# Fitting a nanobody to the acidic face of an acyl carrier protein

A helix lined with carboxylates poses an awkward chemical problem. Its charged groups are comfortable in water, and a binder that covers them must compensate for the water it displaces while finding nonpolar surface to rest against. The site here, on an acyl carrier protein from Pseudonocardiaceae, combined such a helix with a neighbouring loop.

The target sequence was: MTRMEHQETGTRVLELVQDFVTTADPDRTGPVPATATLDELGVDSLAFVDLLSLVERELGVEVPDEALPRIATVQDLVDHISSSPERDGTS

The starting nanobody was: QVQLVESGGGLVRTGGSLRLSCAASGSTFGISQRKWYRQAPGLQREWIATIYKYLGNNYASSVEGRFTGSRENEETVYLYLNNLEPEDTAVYYCEVYSYATEQTYWGQGTQVTVSS

Predicted starting complex, target first:
């Protein structure tokens, strides 16, 4: 993954999370902070599955189950997706 | 640096329709949501719609069912205003946040005037 693809992927994850969170809470103003925990954003276990499905579909990536316990913040998700070896076409 | 330009406003009679557009230019990488607001004279700016890139749109209750947003492409979104009422008279603004620049941008607005 090139440096530009790495940064672009991270930005797209932020956009997806922003859309997901704002759709569920339209009164939310401002950007979703990357340091926010998913719990703070109201993303419970079920919502997290939906969020991951959206990210995996739009970016053509997979988040393996063993990675899930290490993903607590928006930045954790960004970091995981941005650094993961890409399996293009597996959405 | 992102620049937003709203257009399509004008004078219409009650019951009429308009199509507003919001065109983004400059460094548009990292924008996804396009928010629409309006401000009538003497009132606070009111959120009315959010056009998402990846999900279905949200609308304020005051306009739901009459206003519809759509995305033309990465740079341009529309807001269709139907069944307009005099109470819809306002300056309509478009707003984005860019993750690439970490800044919020507003357009200069487009005037909509609905006559009885």
């Amino acid at each position: 993954m090139t440096r530009m693809e790495h940064q672009e992927t991270g930005t797209r994850v932020l956009e997806l999370v922003q859309d997901f969170v704002t759709t569920a809470d339209p009164d939310r103003t401002g950007p979703v902070p990357a340091t926010a925990t998913l719990d703070e954003l109201g993303v419970d276990s079920l919502a997290f599955v939906d969020l991951l499905s959206l990210v995996e579909r739009e970016l053509g990536v997979e988040v393996p189950d063993e990675a899930l316990p290490r993903i607590a913040t928006v930045q954790d998700l960004v970091d995981h997706i941005s650094s993961s070896p890409e399996r293009d076409g597996t959405s | 640096q992102v620049q937003l330009v709203e257009s399509g406003g004008g004078l219409v009679r009650t019951g009429g329709s308009l199509r507003l557009s919001c065109a983004a230019s400059g460094s548009t990488f990292g924008i996804s949501q396009r928010k629409w607001y309006r401000q009538a004279p003497g009132l606070q700016r009111e959120w009315i719609a959010t056009i998402y890139k990846y999900l279905g749109n949200n609308y304020a209750s005051s306009v739901e069912g009459r206003f519809t947003g759509s995305r033309e492409n990465e740079e341009t979104v529309y807001l269709y205003l139907n069944n307009l009422e005099p109470e819809d008279t306002a300056v309509y603004y478009c707003e984005v946040y860019s993750y690439a620049t970490e800044q919020t941008y507003w357009g200069q607005g487009t005037q909509v005037t609905v006559s009885s």

Every structure and every effect on binding described here was inferred by computation, and none was observed in an experiment. Residues were numbered sequentially along each chain, without an antibody numbering scheme. Each step made replacements in the best binder so far, the incumbent, and was judged against it.

## The helix face and the loops that met it

The first step was p.Gly30Lys/p.Tyr99His. Gly30, in CDR1, grazed target Thr11 and Glu15. Tyr99, in CDR3, lay against target Leu14, Glu15, Gln18 and Pro31, hydrogen-bonding to Gln18 and the Val32 backbone. The predicted interface was far worse than the incumbent's. No reliable pose emerged, so the loss of the tyrosine's contacts was only a plausible explanation.

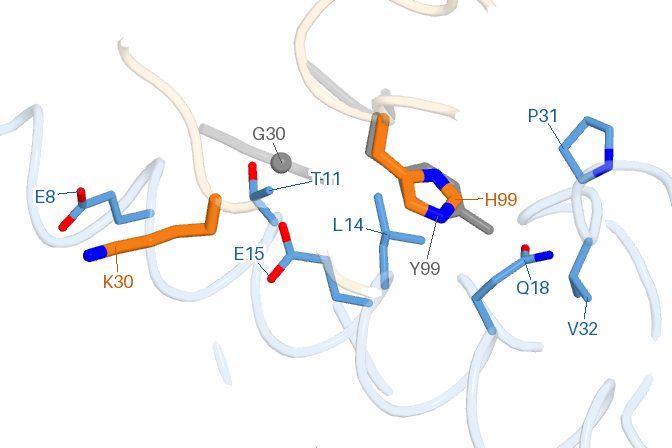
The p.Gly30Lys/p.Tyr99His sites near target Thr11, Glu15, Gln18 and Pro31, with old side chains gray, new ones orange and target residues blue. Dashes in these pictures mark polar contacts in a single prediction; the text counts only contacts that most of the models share.

Next came p.Tyr52Lys/p.Ala100Asp. Tyr52, in CDR2, covered target Asp19, Thr22 and Thr23 and hydrogen-bonded to the threonines' backbone, while Ala100 in CDR3 had no steady partner. The variant behaved as an improved binder in the prediction and became the incumbent. Lys52 rested on target Asp19 and Thr22 and hydrogen-bonded to Thr23, and Asp100 only brushed target Gln7. Position 52 seemed the likelier cause, though this step could not separate the two.

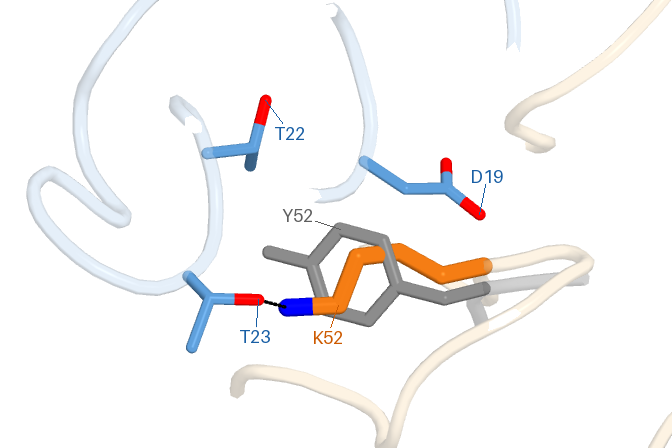
The p.Tyr52Lys replacement beside target Asp19, Thr22 and Thr23.

In p.Gly30His/p.Ser32Gly, both outgoing CDR1 residues lightly touched target Glu15, and Gly30 also reached target Thr11. Predicted binding held about level, and the incumbent stayed. His30 and the binder's Tyr99 settled against target Thr11, but binder Phe29 left target Glu8 and Thr11, and Tyr99 lost its bond to target Gln18. Gly32 had no steady contact. Gains and losses may have cancelled.

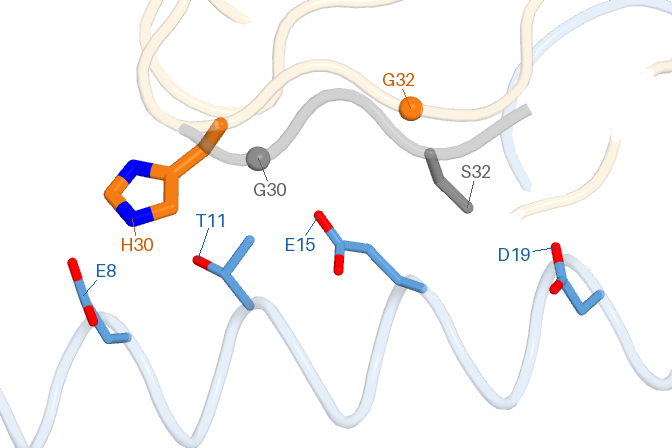
The p.Gly30His/p.Ser32Gly pair with target Glu8, Thr11, Glu15 and Asp19.

With p.Tyr54Phe, a hydroxyl was removed from CDR2. The tyrosine had hydrogen-bonded to target Glu15 and nestled among Glu15, Leu16, Asp19 and Glu58. The replacement appeared to leave computed binding about unchanged and was not carried forward. Phe54 kept that packing and the backbone bond to target Asp19, and added target Arg12, suggesting that the ring mattered more than the hydroxyl.

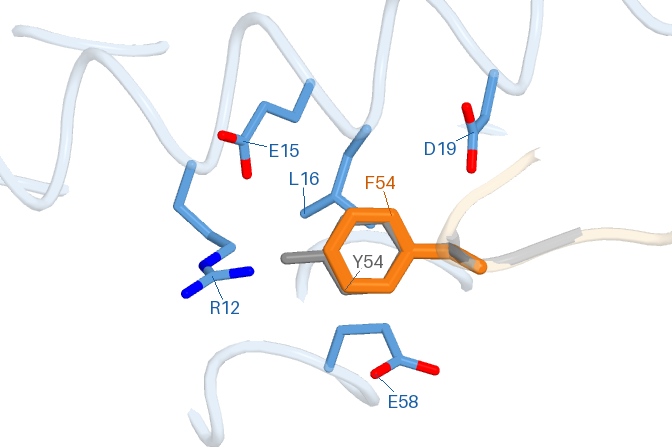
The p.Tyr54Phe replacement among target Arg12, Glu15, Leu16, Asp19 and Glu58.

## CDR2 at the end of the helix

The p.Lys52Thr step shortened a side chain that had reached target Asp19, Thr22 and Thr23. The modelled interface was likely better than the incumbent's, and this design, carrying Thr52 and Asp100, took over. Thr52 touched only target Asp19, but binder Asn58 gained a hydrogen bond to the backbone of target Thr22. A compact residue may have let its neighbour approach.

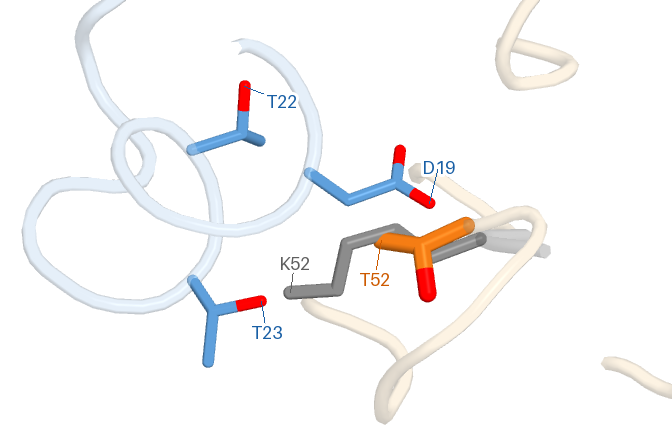
The p.Lys52Thr replacement facing target Asp19, Thr22 and Thr23.

Then p.Thr52Tyr put the original ring in place of the threonine resting on target Asp19. This variant was predicted to be a severely compromised binder. Tyr52 recovered its packing and its bonds to the backbone of target Thr22 and Thr23, while binder Asn58 lost its bond to Thr22. The two residues perhaps competed for that backbone, and richer contacts at one position did not mean a better interface.

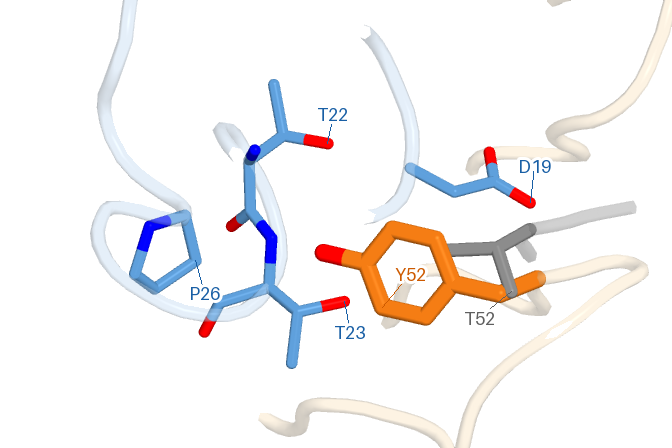
The p.Thr52Tyr replacement with target Asp19, Thr22, Thr23 and Pro26.

## The tyrosines and their neighbours

The pair p.Tyr54Leu/p.Tyr99Arg exchanged one ring lying on target Glu15, Leu16 and Glu58 and another spanning target Leu14, Glu15, Gln18 and Pro31. Predicted binding worsened greatly, and the binder could not be placed with confidence. Removing aromatic support from two loops at once may have been responsible, but the blame could not be divided.

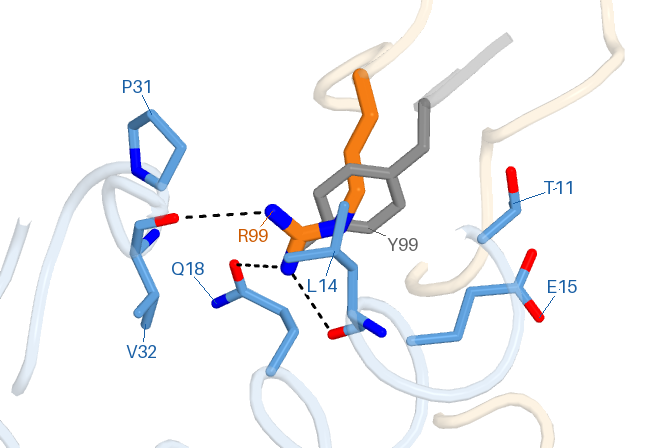
The p.Tyr99Arg site near target Leu14, Glu15, Gln18, Pro31 and Val32.

In p.Ile31His/p.Tyr97Ile, the CDR1 isoleucine had skimmed target Glu15, and the CDR3 tyrosine had leaned on target Pro31. The pair appeared to impair modelled binding. His31 remained marginal, and Ile97 met target Gln18 and Pro31. Elsewhere, binder Phe29 left target Arg12, binder Lys53 stopped packing against target Glu15, and binder Asn58 lost its backbone partner, hinting at a shift in the whole fit.

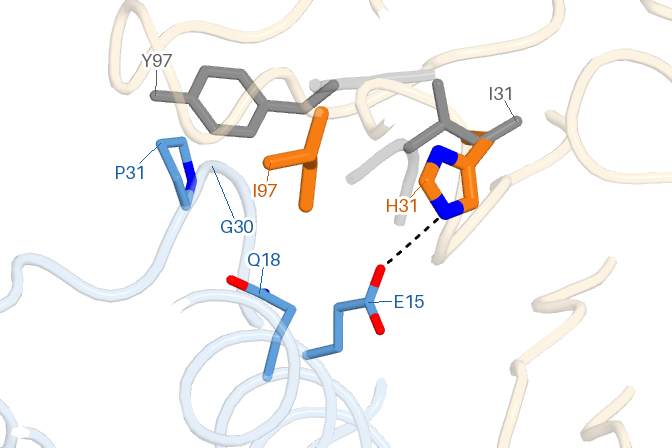
The p.Ile31His/p.Tyr97Ile pair with target Glu15, Gln18, Gly30 and Pro31.

The p.Gly56Ile step added a branched side chain where CDR2 had scarcely reached target Thr23. The computed interface was likely worse than the incumbent's. Ile56 did press against that threonine, but binder Asn58 lost its bond to target Thr22, and binder Phe29 lost target Arg12. Glycine may have allowed a loop shape that isoleucine resisted.

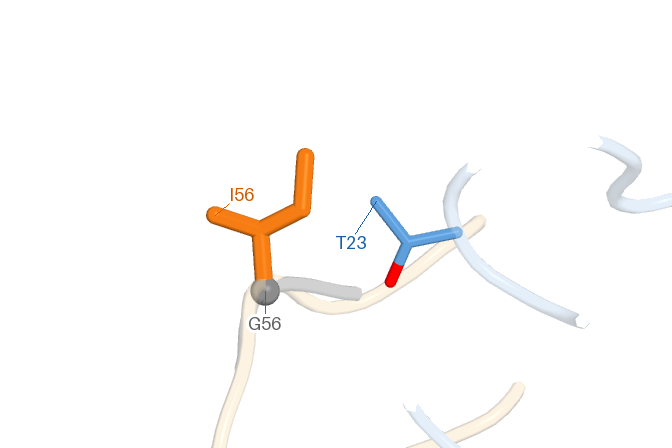
The p.Gly56Ile replacement next to target Thr23.

Back in CDR1, p.Ser32Ile replaced a serine that now hydrogen-bonded to target Gln18. The variant behaved as a poorer binder in the model. Ile32 lay against target Glu15 and Gln18 without that bond, and binder Tyr99 lost its packing on Glu15. A bulky hydrocarbon probably crowded this polar spot.

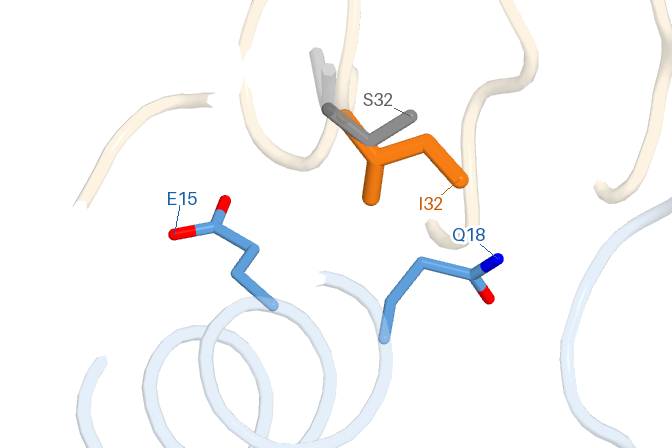
The p.Ser32Ile replacement beside target Glu15 and Gln18.

## Around the target's Arg12, Glu15 and Leu16

The next step, p.Gly30Pro/p.Tyr54Leu, altered the glycine skirting target Thr11 and Glu15 and the tyrosine on target Glu15, Leu16 and Glu58. Expected binding fell sharply. Pro30 met target Thr11, while the binder's Leu54 kept only target Leu16 and the backbone bond to Asp19. Binder Phe29 lost target Thr11 and Arg12, and framework Glu74 lost its salt bridge to that arginine. A stiffened CDR1, the missing ring, or both could have contributed.

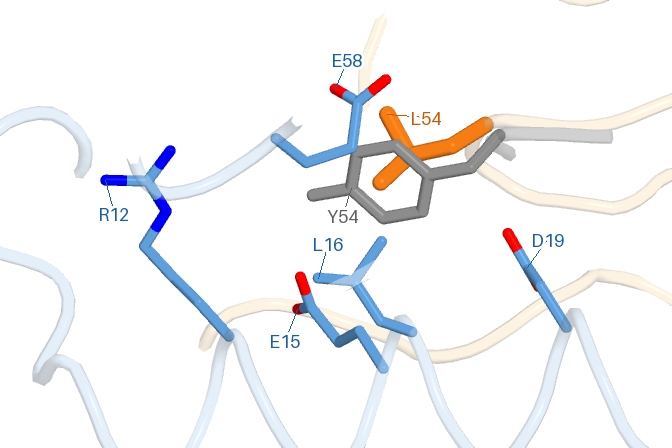
The p.Tyr54Leu replacement amid target Arg12, Glu15, Leu16, Asp19 and Glu58.

Two arginines arrived with p.Lys35Arg/p.Tyr54Arg. Lys35 had just reached the target's loop at Thr29 and Gly30, and Tyr54 had bonded to target Glu15 beside Leu16 and Glu58. The pair appeared to damage predicted binding badly. Arg35 bonded to the backbone of target Thr29, and Arg54 formed a salt bridge with target Glu58, but it lost Glu15 and sat near target Arg12. Repulsion there may have outweighed the gains, even on an acidic protein.

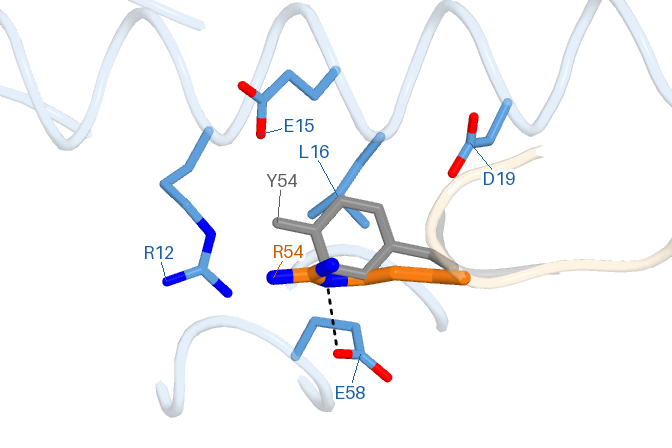
The p.Tyr54Arg replacement with target Arg12, Glu15, Leu16 and Glu58.

The p.Lys53Ser/p.Tyr97Gly step trimmed a CDR2 lysine, salt-bridged to target Glu15 although close to Arg12, and the ring on target Pro31. The predicted interface was much poorer than the incumbent's. Ser53 retained only its backbone bond to target Asp19, Gly97 hardly reached the proline, and binder Phe29 lost its packing. Either the lost charge pair or the lost ring could have accounted for this.

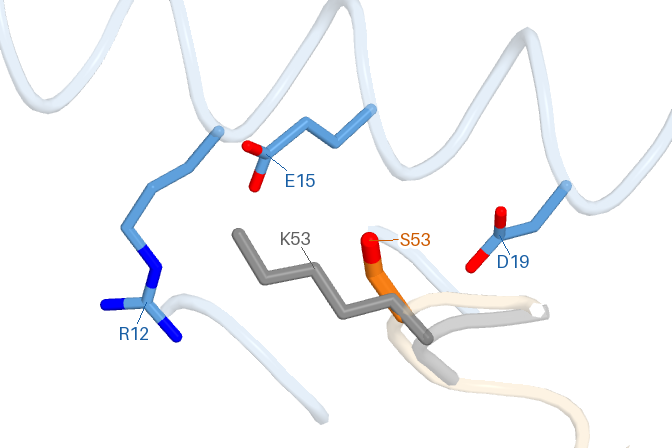
The p.Lys53Ser replacement near target Arg12, Glu15 and Asp19.

With p.Gly30Ser/p.Tyr97Arg, the changes fell on the glycine near target Thr11 and Glu15 and again on the tyrosine against target Pro31. The variant was modelled as a heavily compromised binder. It gave no trustworthy pose, so contacts could not explain the result.

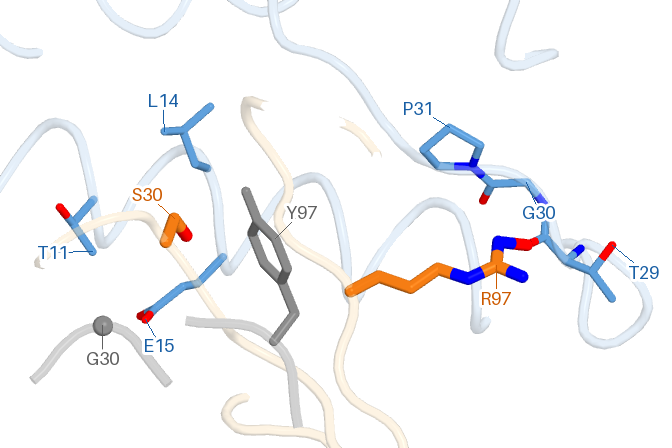
The p.Gly30Ser/p.Tyr97Arg sites with target Thr11, Glu15, Thr29 and Pro31.

Then came p.Phe29Val/p.Tyr54His. Phe29, in CDR1, had covered target Glu8, Thr11 and Arg12, and Tyr54 had covered target Glu15, Leu16 and Glu58. Computed binding worsened. Val29 found no steady contact, His54 packed only against target Leu16 while keeping its backbone bond, and binder Lys53 lost its salt bridge. The smaller side chains probably could not span the same surface.

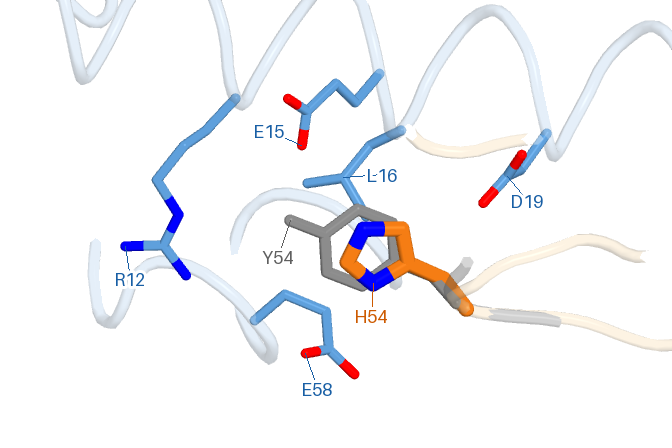
The p.Tyr54His replacement among target Arg12, Glu15, Leu16, Asp19 and Glu58.

The pair p.Gly30Ser/p.Tyr54Trp enlarged both the glycine bordering target Thr11 and Glu15 and the ring over target Leu16. It appeared to weaken modelled binding greatly. Ser30 stayed peripheral, and Trp54 packed broadly but lacked the hydrogen bond to target Glu15. Phenylalanine had managed without that bond, so the retreat of binder Phe29 from target Thr11 and Arg12 seemed more telling. Either replacement could have caused it.

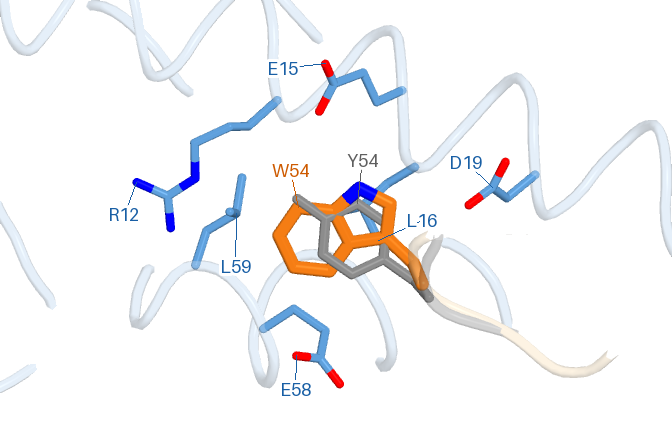
The p.Tyr54Trp replacement with target Glu15, Leu16, Asp19, Glu58 and Leu59.

## Either side of the target's Asp19

In p.Ser32Gln, the serine bonded to target Gln18 gave way to a longer polar residue. The computed interface was far worse than the incumbent's. Gln32 lay on target Glu15 and Gln18 and bonded to the Glu15 backbone instead. Since isoleucine had also fared poorly, whereas glycine had been tolerated in a paired replacement, limited room seemed the likeliest reason.

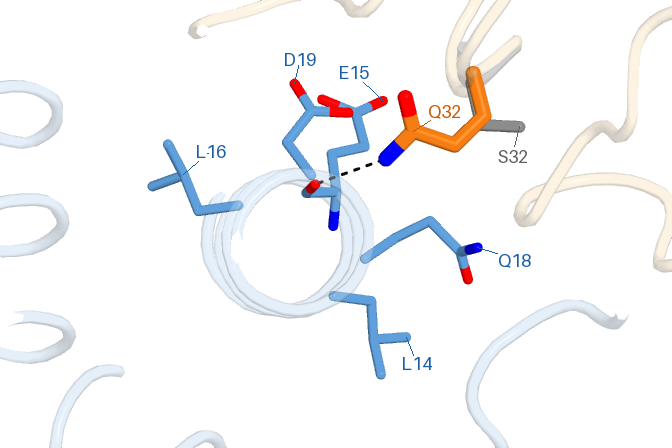
The p.Ser32Gln replacement beside target Leu14, Glu15, Gln18 and Asp19.

The p.Leu55Gln step put an amide where a CDR2 leucine had rested against the target's Asp19, Phe20 and Leu54. The variant behaved as a weaker binder in the prediction. Gln55 kept target Asp19 and Leu54 and reached Thr23, but gave up Phe20. A polar group probably suited this hydrophobic patch less well.

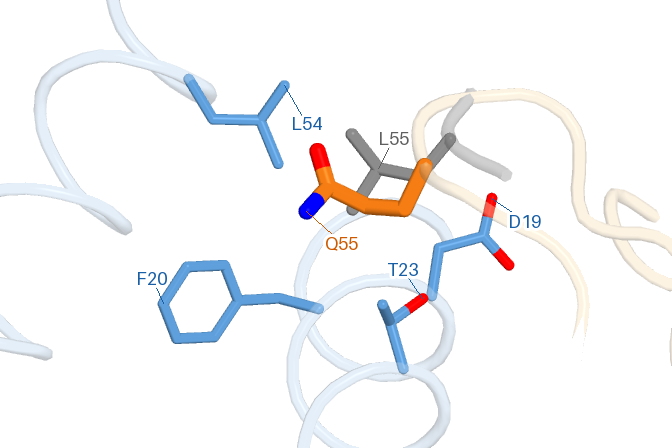
The p.Leu55Gln replacement facing target Asp19, Phe20, Thr23 and Leu54.

## The whole interface

The best design overall came from the fifth step and differed from the start by p.Tyr52Thr/p.Ala100Asp. It was predicted to bind far better than the starting nanobody, with moderate confidence in the modelled interface.

Its sequence was: QVQLVESGGGLVRTGGSLRLSCAASGSTFGISQRKWYRQAPGLQREWIATITKYLGNNYASSVEGRFTGSRENEETVYLYLNNLEPEDTAVYYCEVYSYDTEQTYWGQGTQVTVSS

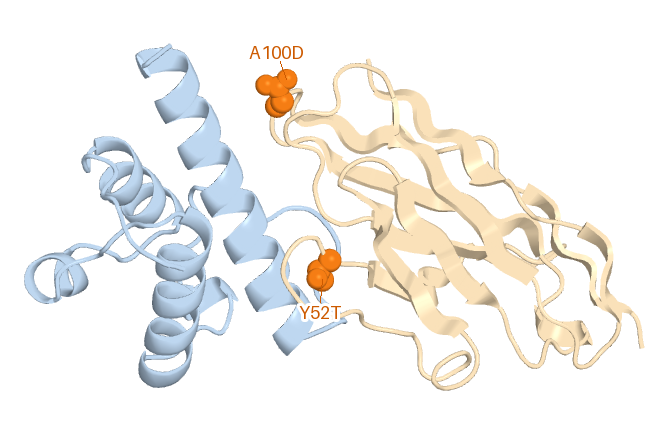
The final complex, with the target pale blue, the binder pale orange and the side chains from p.Tyr52Thr/p.Ala100Asp as orange spheres.

The predictions favored a compact threonine at binder position 52, apparently leaving Asn58 free to reach the target's backbone. They also favored a small residue at 32, glycine at 56, hydrophobic leucine at 55, and tyrosine or phenylalanine at 54. Any contribution from Asp100 was never isolated.

In the model, the binder's Phe29, Tyr97 and Tyr99 supplied further aromatic packing, and its Lys53 and Glu74 paired with target Glu15 and Arg12, respectively. Binder Gln33 and the CDR2 backbone hydrogen-bonded to target Asp19. The case for keeping these features was less direct, because they were changed only in pairs or not at all.

The predictions argued against bulk at binder positions 32, 52 and 56, against an amide at 55 and, more tentatively, against removing the other rings or adding positive charge near target Arg12. On this acidic surface they preferred well-placed polar partners flanked by aromatic rings, with small residues between them, and a new local contact often came at the expense of others.